# Mutating a minibinder against a Frankia NUDIX hydrolase

The target is a NUDIX hydrolase from unclassified Frankia.

Target sequence: MTVSRCAGGSRRSPTSWRRPGRAGDRMVMAGRQQCERKMCGSGGASVAGQQSGDSVRLAARVVLLHTSGAVLLQLHGGPHEPHWACPGGGIEPGEDPLAAARRELLEETGRDDEPGDQLWEWRHRFFFAGEPVTQHETYFLARTASRHVPRHLPDPEDGIVLRAWLTTGEIRRLAEPVWPPDLPDLVDRLG

Starting binder sequence: MKKEKKKRKRRKRYEFQIRKILEPIYEMGADTEEELLSKIEPTEETREIFEEVLKEVIEKYKK

This is the structural model for those sequences.
Amino acid sequence: MTVSRCAGGSRRSPTSWRRPGRAGDRMVMAGRQQCERKMCGSGGASVAGQQSGDSVRLAARVVLLHTSGAVLLQLHGGPHEPHWACPGGGIEPGEDPLAAARRELLEETGRDDEPGDQLWEWRHRFFFAGEPVTQHETYFLARTASRHVPRHLPDPEDGIVLRAWLTTGEIRRLAEPVWPPDLPDLVDRLG
Amino acid sequence: MKKEKKKRKRRKRYEFQIRKILEPIYEMGADTEEELLSKIEPTEETREIFEEVLKEVIEKYKK
């Protein structure tokens, strides 16, 4: 049951995308921007609903759920805002979200679990290099009976510090933000 | 010189982050090194730091 691979992660999206916009909805970035909407006056982007002007990044992630109830999370601990996230990353041109989730799981963890049901979508905003970025994430479920993560040399620039198998109770006790913030509640609903 | 200072800062940041993860998990019931290692895995870059911190956490909370 051991899989021995780990992708370099999502140091940046390889998608060709532009960032002309502003923050609107939720800020996840250095400086602990408020998650409240109600933009600064420089655009009022989120009040217009879809007129944010932000560059948009599409991502897909895998909720890898172990039979114990634990999920695999990775701590991204760069010099800016550290956070926990499920394995995943940007969707490439021409790639559907399920294929991206499968690819990113393999690249980041070396695991080839097959993602199945789509679970939820999550849209959030954060600042990157002073510019707001809107990221739309699609989540897929994969179930496993093995917690082994293969040895791998991830790209150091990805800033992955640890991988952890955490139950929803443990996730609620984490000091660093989790993406999405209500992940433990969402996972609890899976039963 | 600048590269060395940057590497030292990164190492200290990782050490702090790893400790913040291991202590709560140990306090929740993981009372052996093997049990902690069943939940947490370092990357190759952070392995040495992880092992140092793990030893400290286990020693600090030894039964």

All structures and binding effects described here are computed, and none has been measured.

## 1. Q17S, K39Y, I40R and E44Y

In the starting binder, Gln17 touches target Gly77 and Ile40 touches target Leu162, while Lys39 and Glu44 form salt bridges with target Glu170 and Arg151. Following these mutations, the complex is predicted to be far less stable. No reliable pose emerges. Removing two charge pairs and placing arginine beside a leucine may both contribute.

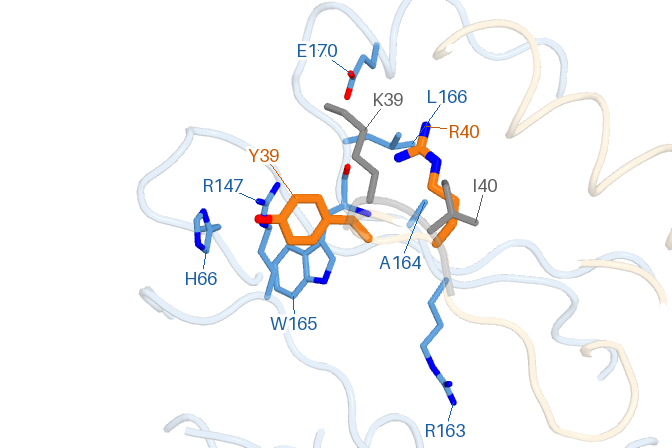
K39Y and I40R overlaid on the earlier pose near target Trp165 and Glu170, with old side chains gray, new ones orange and target residues blue. Here and below, any dashes link polar atoms that lie close in one sampled model; a bond that most other predictions lack is treated as absent in the text.

## 2. Y14I and K39I

Binder Tyr14 rests on target Val161, and Lys39 adds a backbone hydrogen bond with target Trp165 to its salt bridge. The resulting design is a looser predicted binder than the running best. Ile14 only grazes Val161, and Ile39 keeps the backbone bond but loses the charge pair. Either loss could explain the decline.

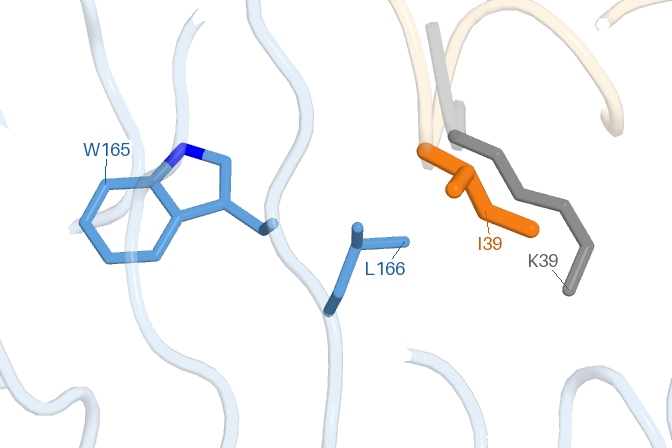
K39I in the new pose, beside target Trp165 and Leu166.

## 3. I18K, K20Y, I21W and F50L

Binder Ile18, Ile21 and Phe50 surround target Leu162, and Lys20 pairs with target Glu176. These mutations appear highly detrimental to predicted binding. The binder cannot be placed with confidence, perhaps because its hydrophobic cluster is reshaped and given a charge just as a salt bridge disappears.

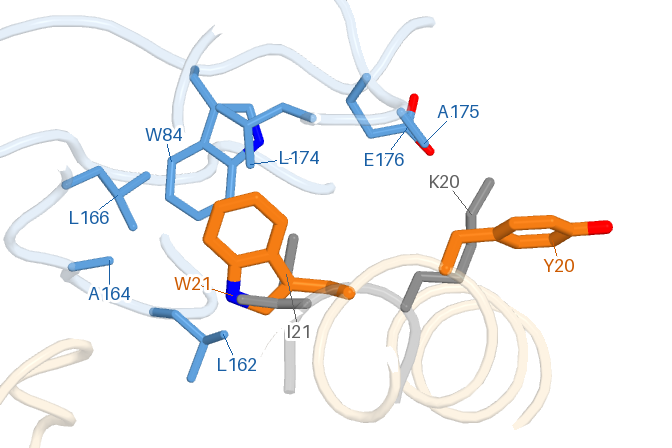
I21W and K20Y overlaid on the earlier pose near target Trp84, Leu162 and Glu176.

## 4. R13F and E27Q

Binder Arg13 hydrogen-bonds to the backbone of target Gly77 and lies along Gly78 and Pro79; binder Glu27 has no lasting contact. The computed verdict is roughly neutral for binding, so the starting design stays. Phe13 just brushes Gly78, and Gln27 remains unengaged. New contacts elsewhere, including a salt bridge from binder Glu41 to target Arg163, may offset the loss.

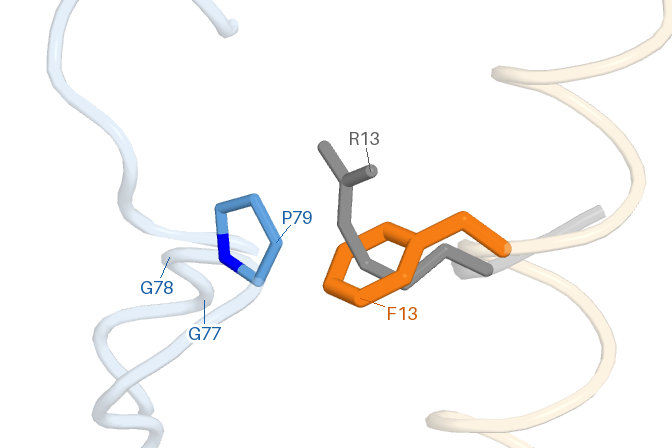
R13F beside target Gly77, Gly78 and Pro79.

## 5. I40L and E41H

On the binder's strand, Ile40 touches target Leu162 and Glu41 pairs backbone to backbone with target Arg163. Our model estimates that these mutations greatly boost binding, and this design becomes the running best. Leu40 sits against target Ala164, while His41 keeps the backbone bond and adds contact with target Val149. Better side-chain fit around the paired strands is a likely reason, though neither mutation is tested alone.

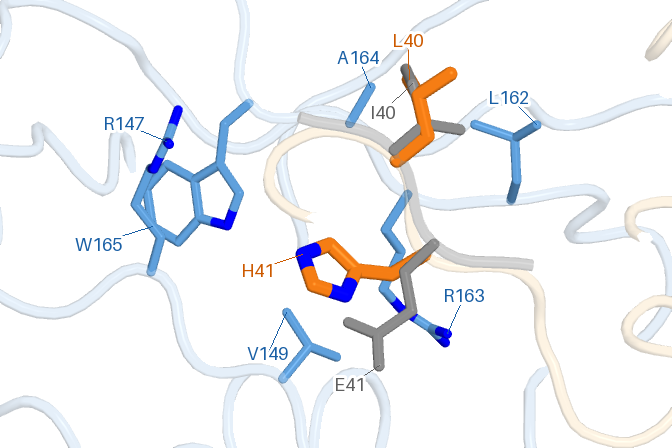
E41H and I40L near target Val149, Arg163 and Ala164.

## 6. L40N and E44L

Binder Leu40 rests on target Ala164, while Glu44 now only skims target Arg151 and His152. For this variant, predicted binding deteriorates sharply. There is no trustworthy pose to inspect, but polar asparagine is plausibly a poor substitute for leucine against a small hydrophobic residue.

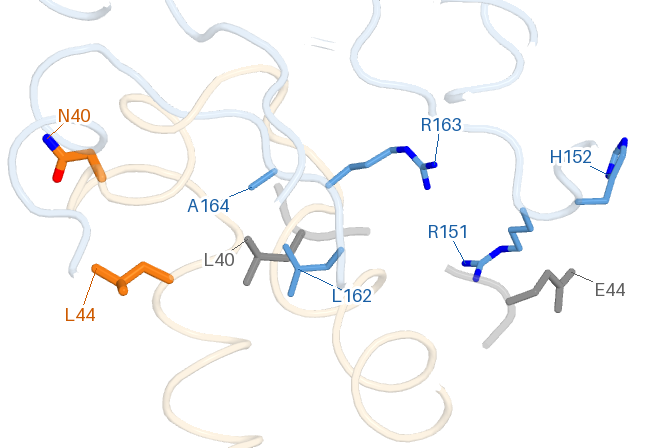
L40N and E44L overlaid on the earlier pose near target Ala164, Arg151 and His152.

## 7. H41R and T46E

Binder His41 contacts target Val149 and Arg163, and Thr46 both touches target Val161 and hydrogen-bonds to its backbone. Following these mutations, the modelled complex is much less stable. Its geometry is uncertain. Arginine may be unwelcome near the target's own arginines, and glutamate cannot mimic threonine's short hydrogen-bond donor.

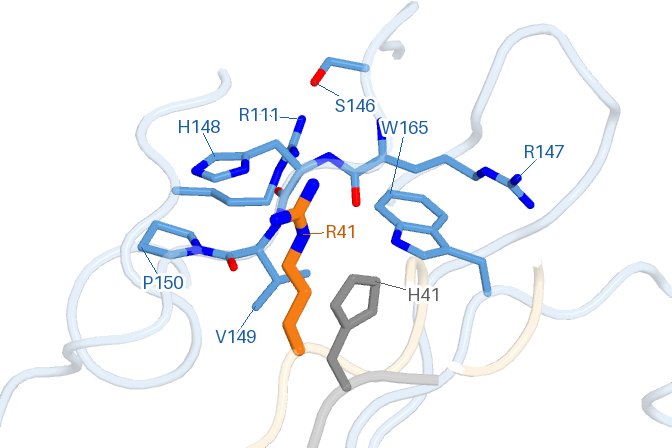
H41R overlaid on the earlier pose near target Arg147, Val149 and Trp165.

## 8. Q17L, I21L, S38A and E44P

Binder Gln17 and Ser38 hydrogen-bond to target Gly77 and Arg147, Ile21 touches target Trp84 and Leu162, and Glu44 makes only glancing contact. The resulting design is a tighter predicted binder than the running best and replaces it. Leu17 reaches target Pro82 and Glu176, Leu21 keeps the same partners, and Pro44 meets target His152 and Leu153, while Ala38 gives up its hydrogen bond. The added packing may explain the gain, and proline may also suit the start of the binder's third helix.

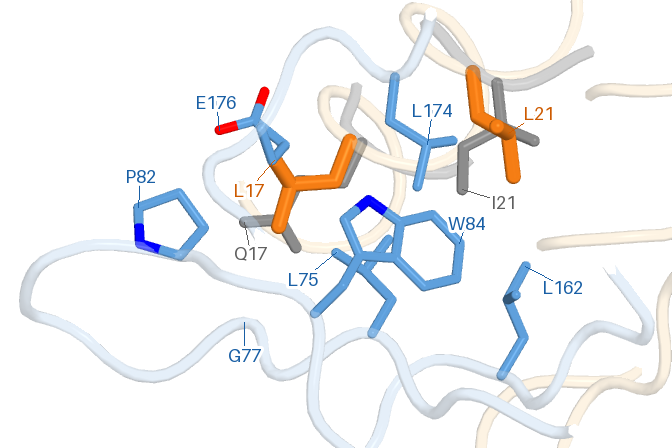
Q17L and I21L near target Pro82, Trp84, Leu162 and Glu176.

## 9. R13P and E45Q

Binder Arg13 now bonds to the backbones of target Gly77 and Gly78, while Glu45 grazes target Leu153 and Pro156. The pair appears strongly detrimental to computed binding. Pro13 loses hold of the target loop, Gln45 remains marginal, and the binder shifts. Since phenylalanine is tolerated at position 13, proline probably does further harm by distorting the first helix.

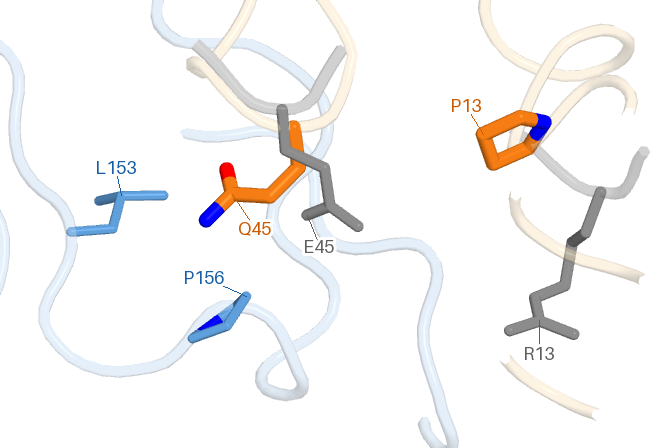
R13P and E45Q in the new pose, with target Leu153 and Pro156.

## 10. L17K and L21F

Binder Leu17 lies against target Pro82 and Glu176, and Leu21 against target Trp84 and Leu162. The predicted verdict is strongly destabilizing for binding. Lys17 touches target Gly77 and Pro82, and Phe21 adds target Leu174, but binder Arg13 and Tyr14 lose contacts along the target's Gly77 loop. That loosening may outweigh the new packing.

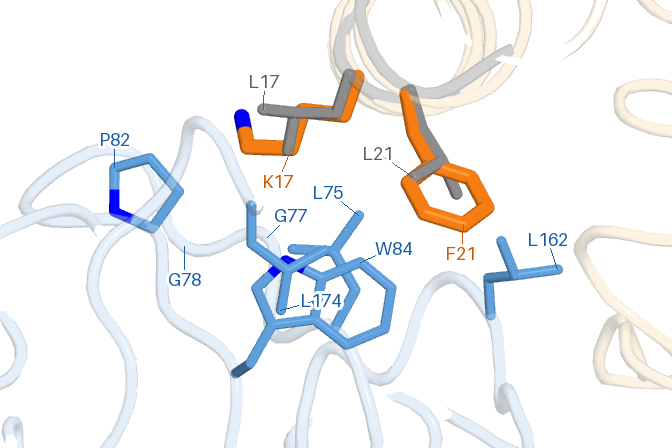
L17K and L21F near target Gly77, Pro82, Trp84 and Leu174.

## 11. Y14I and L21Y

Binder Tyr14 touches target Gly77, Gly159 and Val161, while Leu21 covers target Trp84 and Leu162. Our model estimates little change in binding, and the running best stays. Ile14 retains only Val161, whereas Tyr21 extends to target Leu174, so loss and gain may cancel. An aromatic ring at position 21 can evidently be accommodated.

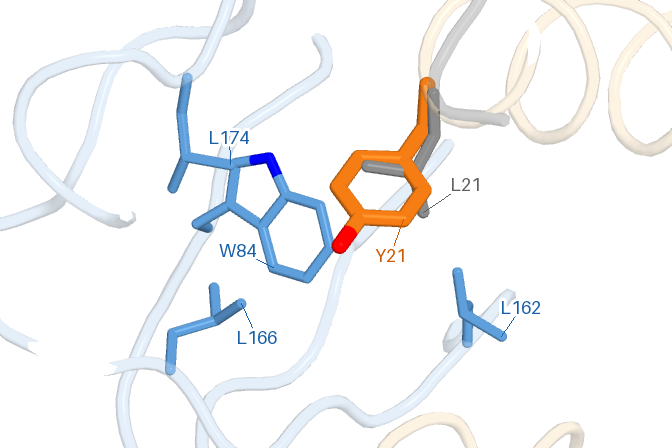
L21Y among target Trp84, Leu162, Leu166 and Leu174.

## 12. P24M and L37N

Neither Pro24 nor Leu37 of the binder has a persistent target contact. For this variant, predicted binding improves, and both mutations are carried forward. Met24 reaches target Arg173, while Asn37 stays unengaged. Binder Met28 now meets target Glu170 and Arg173, and binder Glu35 pairs with target Arg147. Removing proline may let the end of the first helix settle against the target.

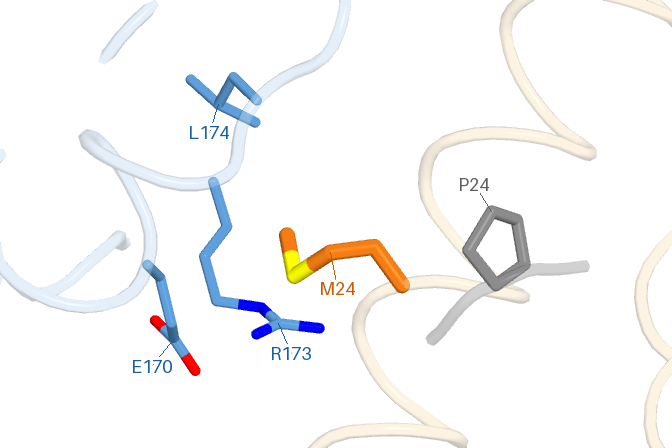
P24M beside target Glu170, Arg173 and Leu174.

## 13. L36F and E51R

Binder Leu36 and Glu51 have no regular partners on the target. Following these mutations, the complex is predicted to be about equally stable, and neither is kept. The new side chains also stay off the target, which probably explains the indifference.

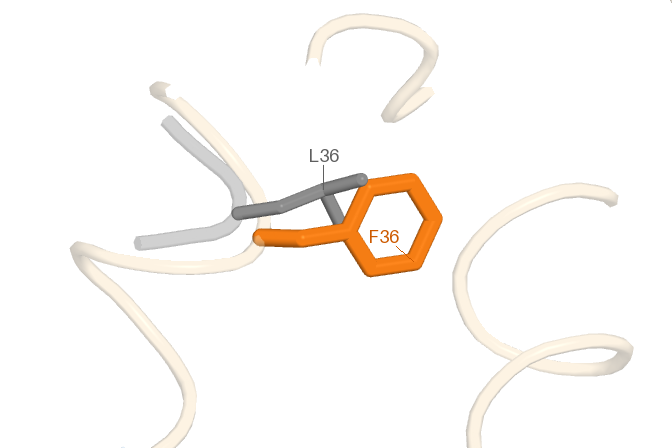
L36F, with no target residue close enough to draw.

## 14. R13L and I18L

Binder Arg13 holds the target's Gly77 loop, and Ile18 touches target Val161. This design is expected to bind more loosely than the running best. The pose shifts: Leu13 moves onto Val161, Leu18 disengages, and binder Phe16 takes over the loop. The first helix seems to adopt a less favorable position.

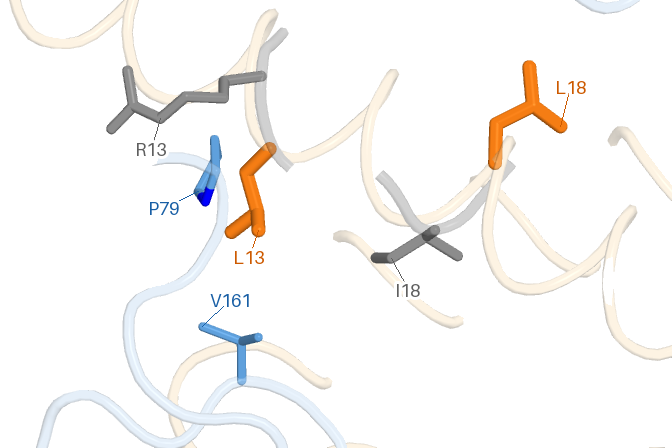
R13L and I18L in the new pose, with target Pro79 and Val161.

## 15. Y14N, L21H, L40F and F50M

Binder Tyr14 touches target Gly77 and Val161, Leu21 and Phe50 share target Leu162, and Leu40 covers target Ala164. These mutations appear detrimental to modelled binding. His21 hydrogen-bonds to target Trp84 and Phe40 gains Leu162, but His21 and Met50 both leave that leucine, and Asn14 keeps only Val161. The new bond may not repay the lost hydrophobic packing.

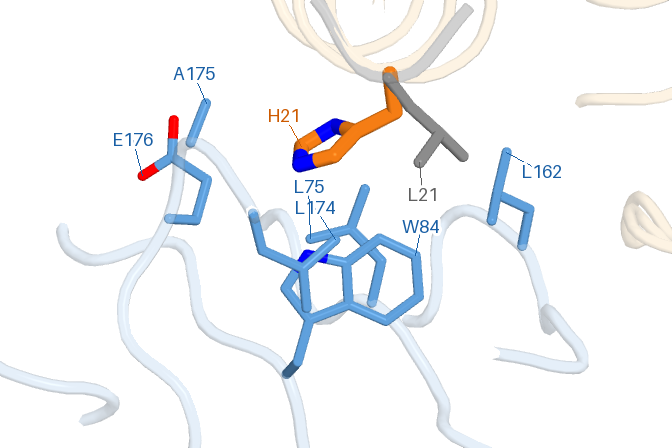
L21H near target Trp84, Leu162 and Glu176.

## 16. R13M, L21W, M28N and K39M

Binder Arg13 bonds to target Gly77, Leu21 touches target Trp84 and Leu162, and Met28 and Lys39 both engage target Glu170. The computed verdict is heavily destabilizing for binding. Trp21 spreads across more hydrophobic surface, but Met13 scarcely reaches the loop, Asn28 loses contact, and Met39 keeps its backbone pairing without the salt bridge. These losses may dominate, or tryptophan may be too bulky.

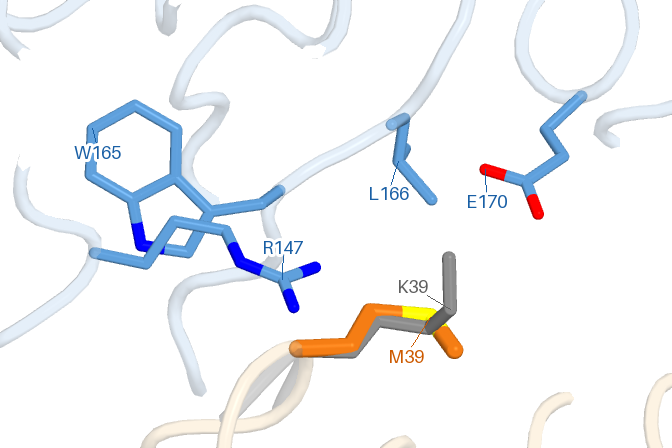
K39M near target Trp165 and Glu170.

## The final design

Design 12 is the best overall, with far better predicted binding than the start. It carries Q17L, I21L, P24M, L37N, S38A, I40L, E41H and E44P.

Final binder sequence: MKKEKKKRKRRKRYEFLIRKLLEMIYEMGADTEEELNAKLHPTPETREIFEEVLKEVIEKYKK

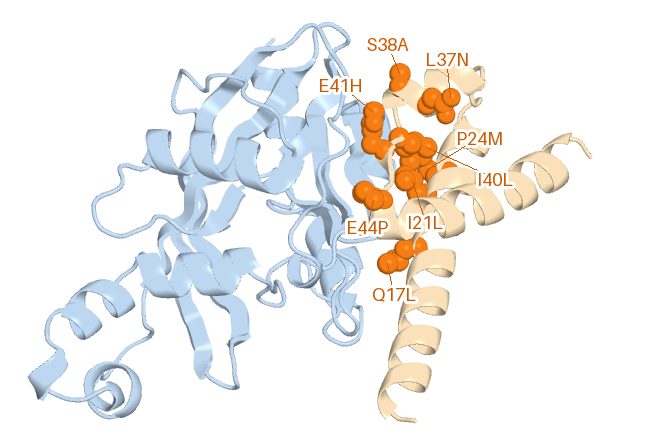
The final complex, with the target pale blue, the binder pale orange and mutated side chains as orange spheres.

## What this target wants

The predictions favor a short binder strand paired with the backbone of target Arg163 and Trp165. Leucine at binder position 40 and histidine at 41 together give the largest gain. Nearby, the favored design has Lys39 opposite target Glu170, Pro44 against target Leu153, and Thr46 bonded to target Val161.

On the binder's first helix, they favor leucines at 17 and 21, which join Tyr14, Ile18 and the third helix's Phe50 in covering target Pro82, Trp84, Val161 and Leu162. Binder Lys20 pairs with target Glu176, and methionines at 24 and 28 extend the interface to target Arg173. Binder Arg13 holds the Gly77 loop, although phenylalanine there is tolerated in one design, as is tyrosine at 21.

The predictions disfavor designs with proline within the first helix, polar or charged residues at 40, lysine at 17 or 18, Arg41 together with Glu46, or loss of the Lys39 salt bridge. Every design changes several residues at once, so these preferences remain inferences from combinations.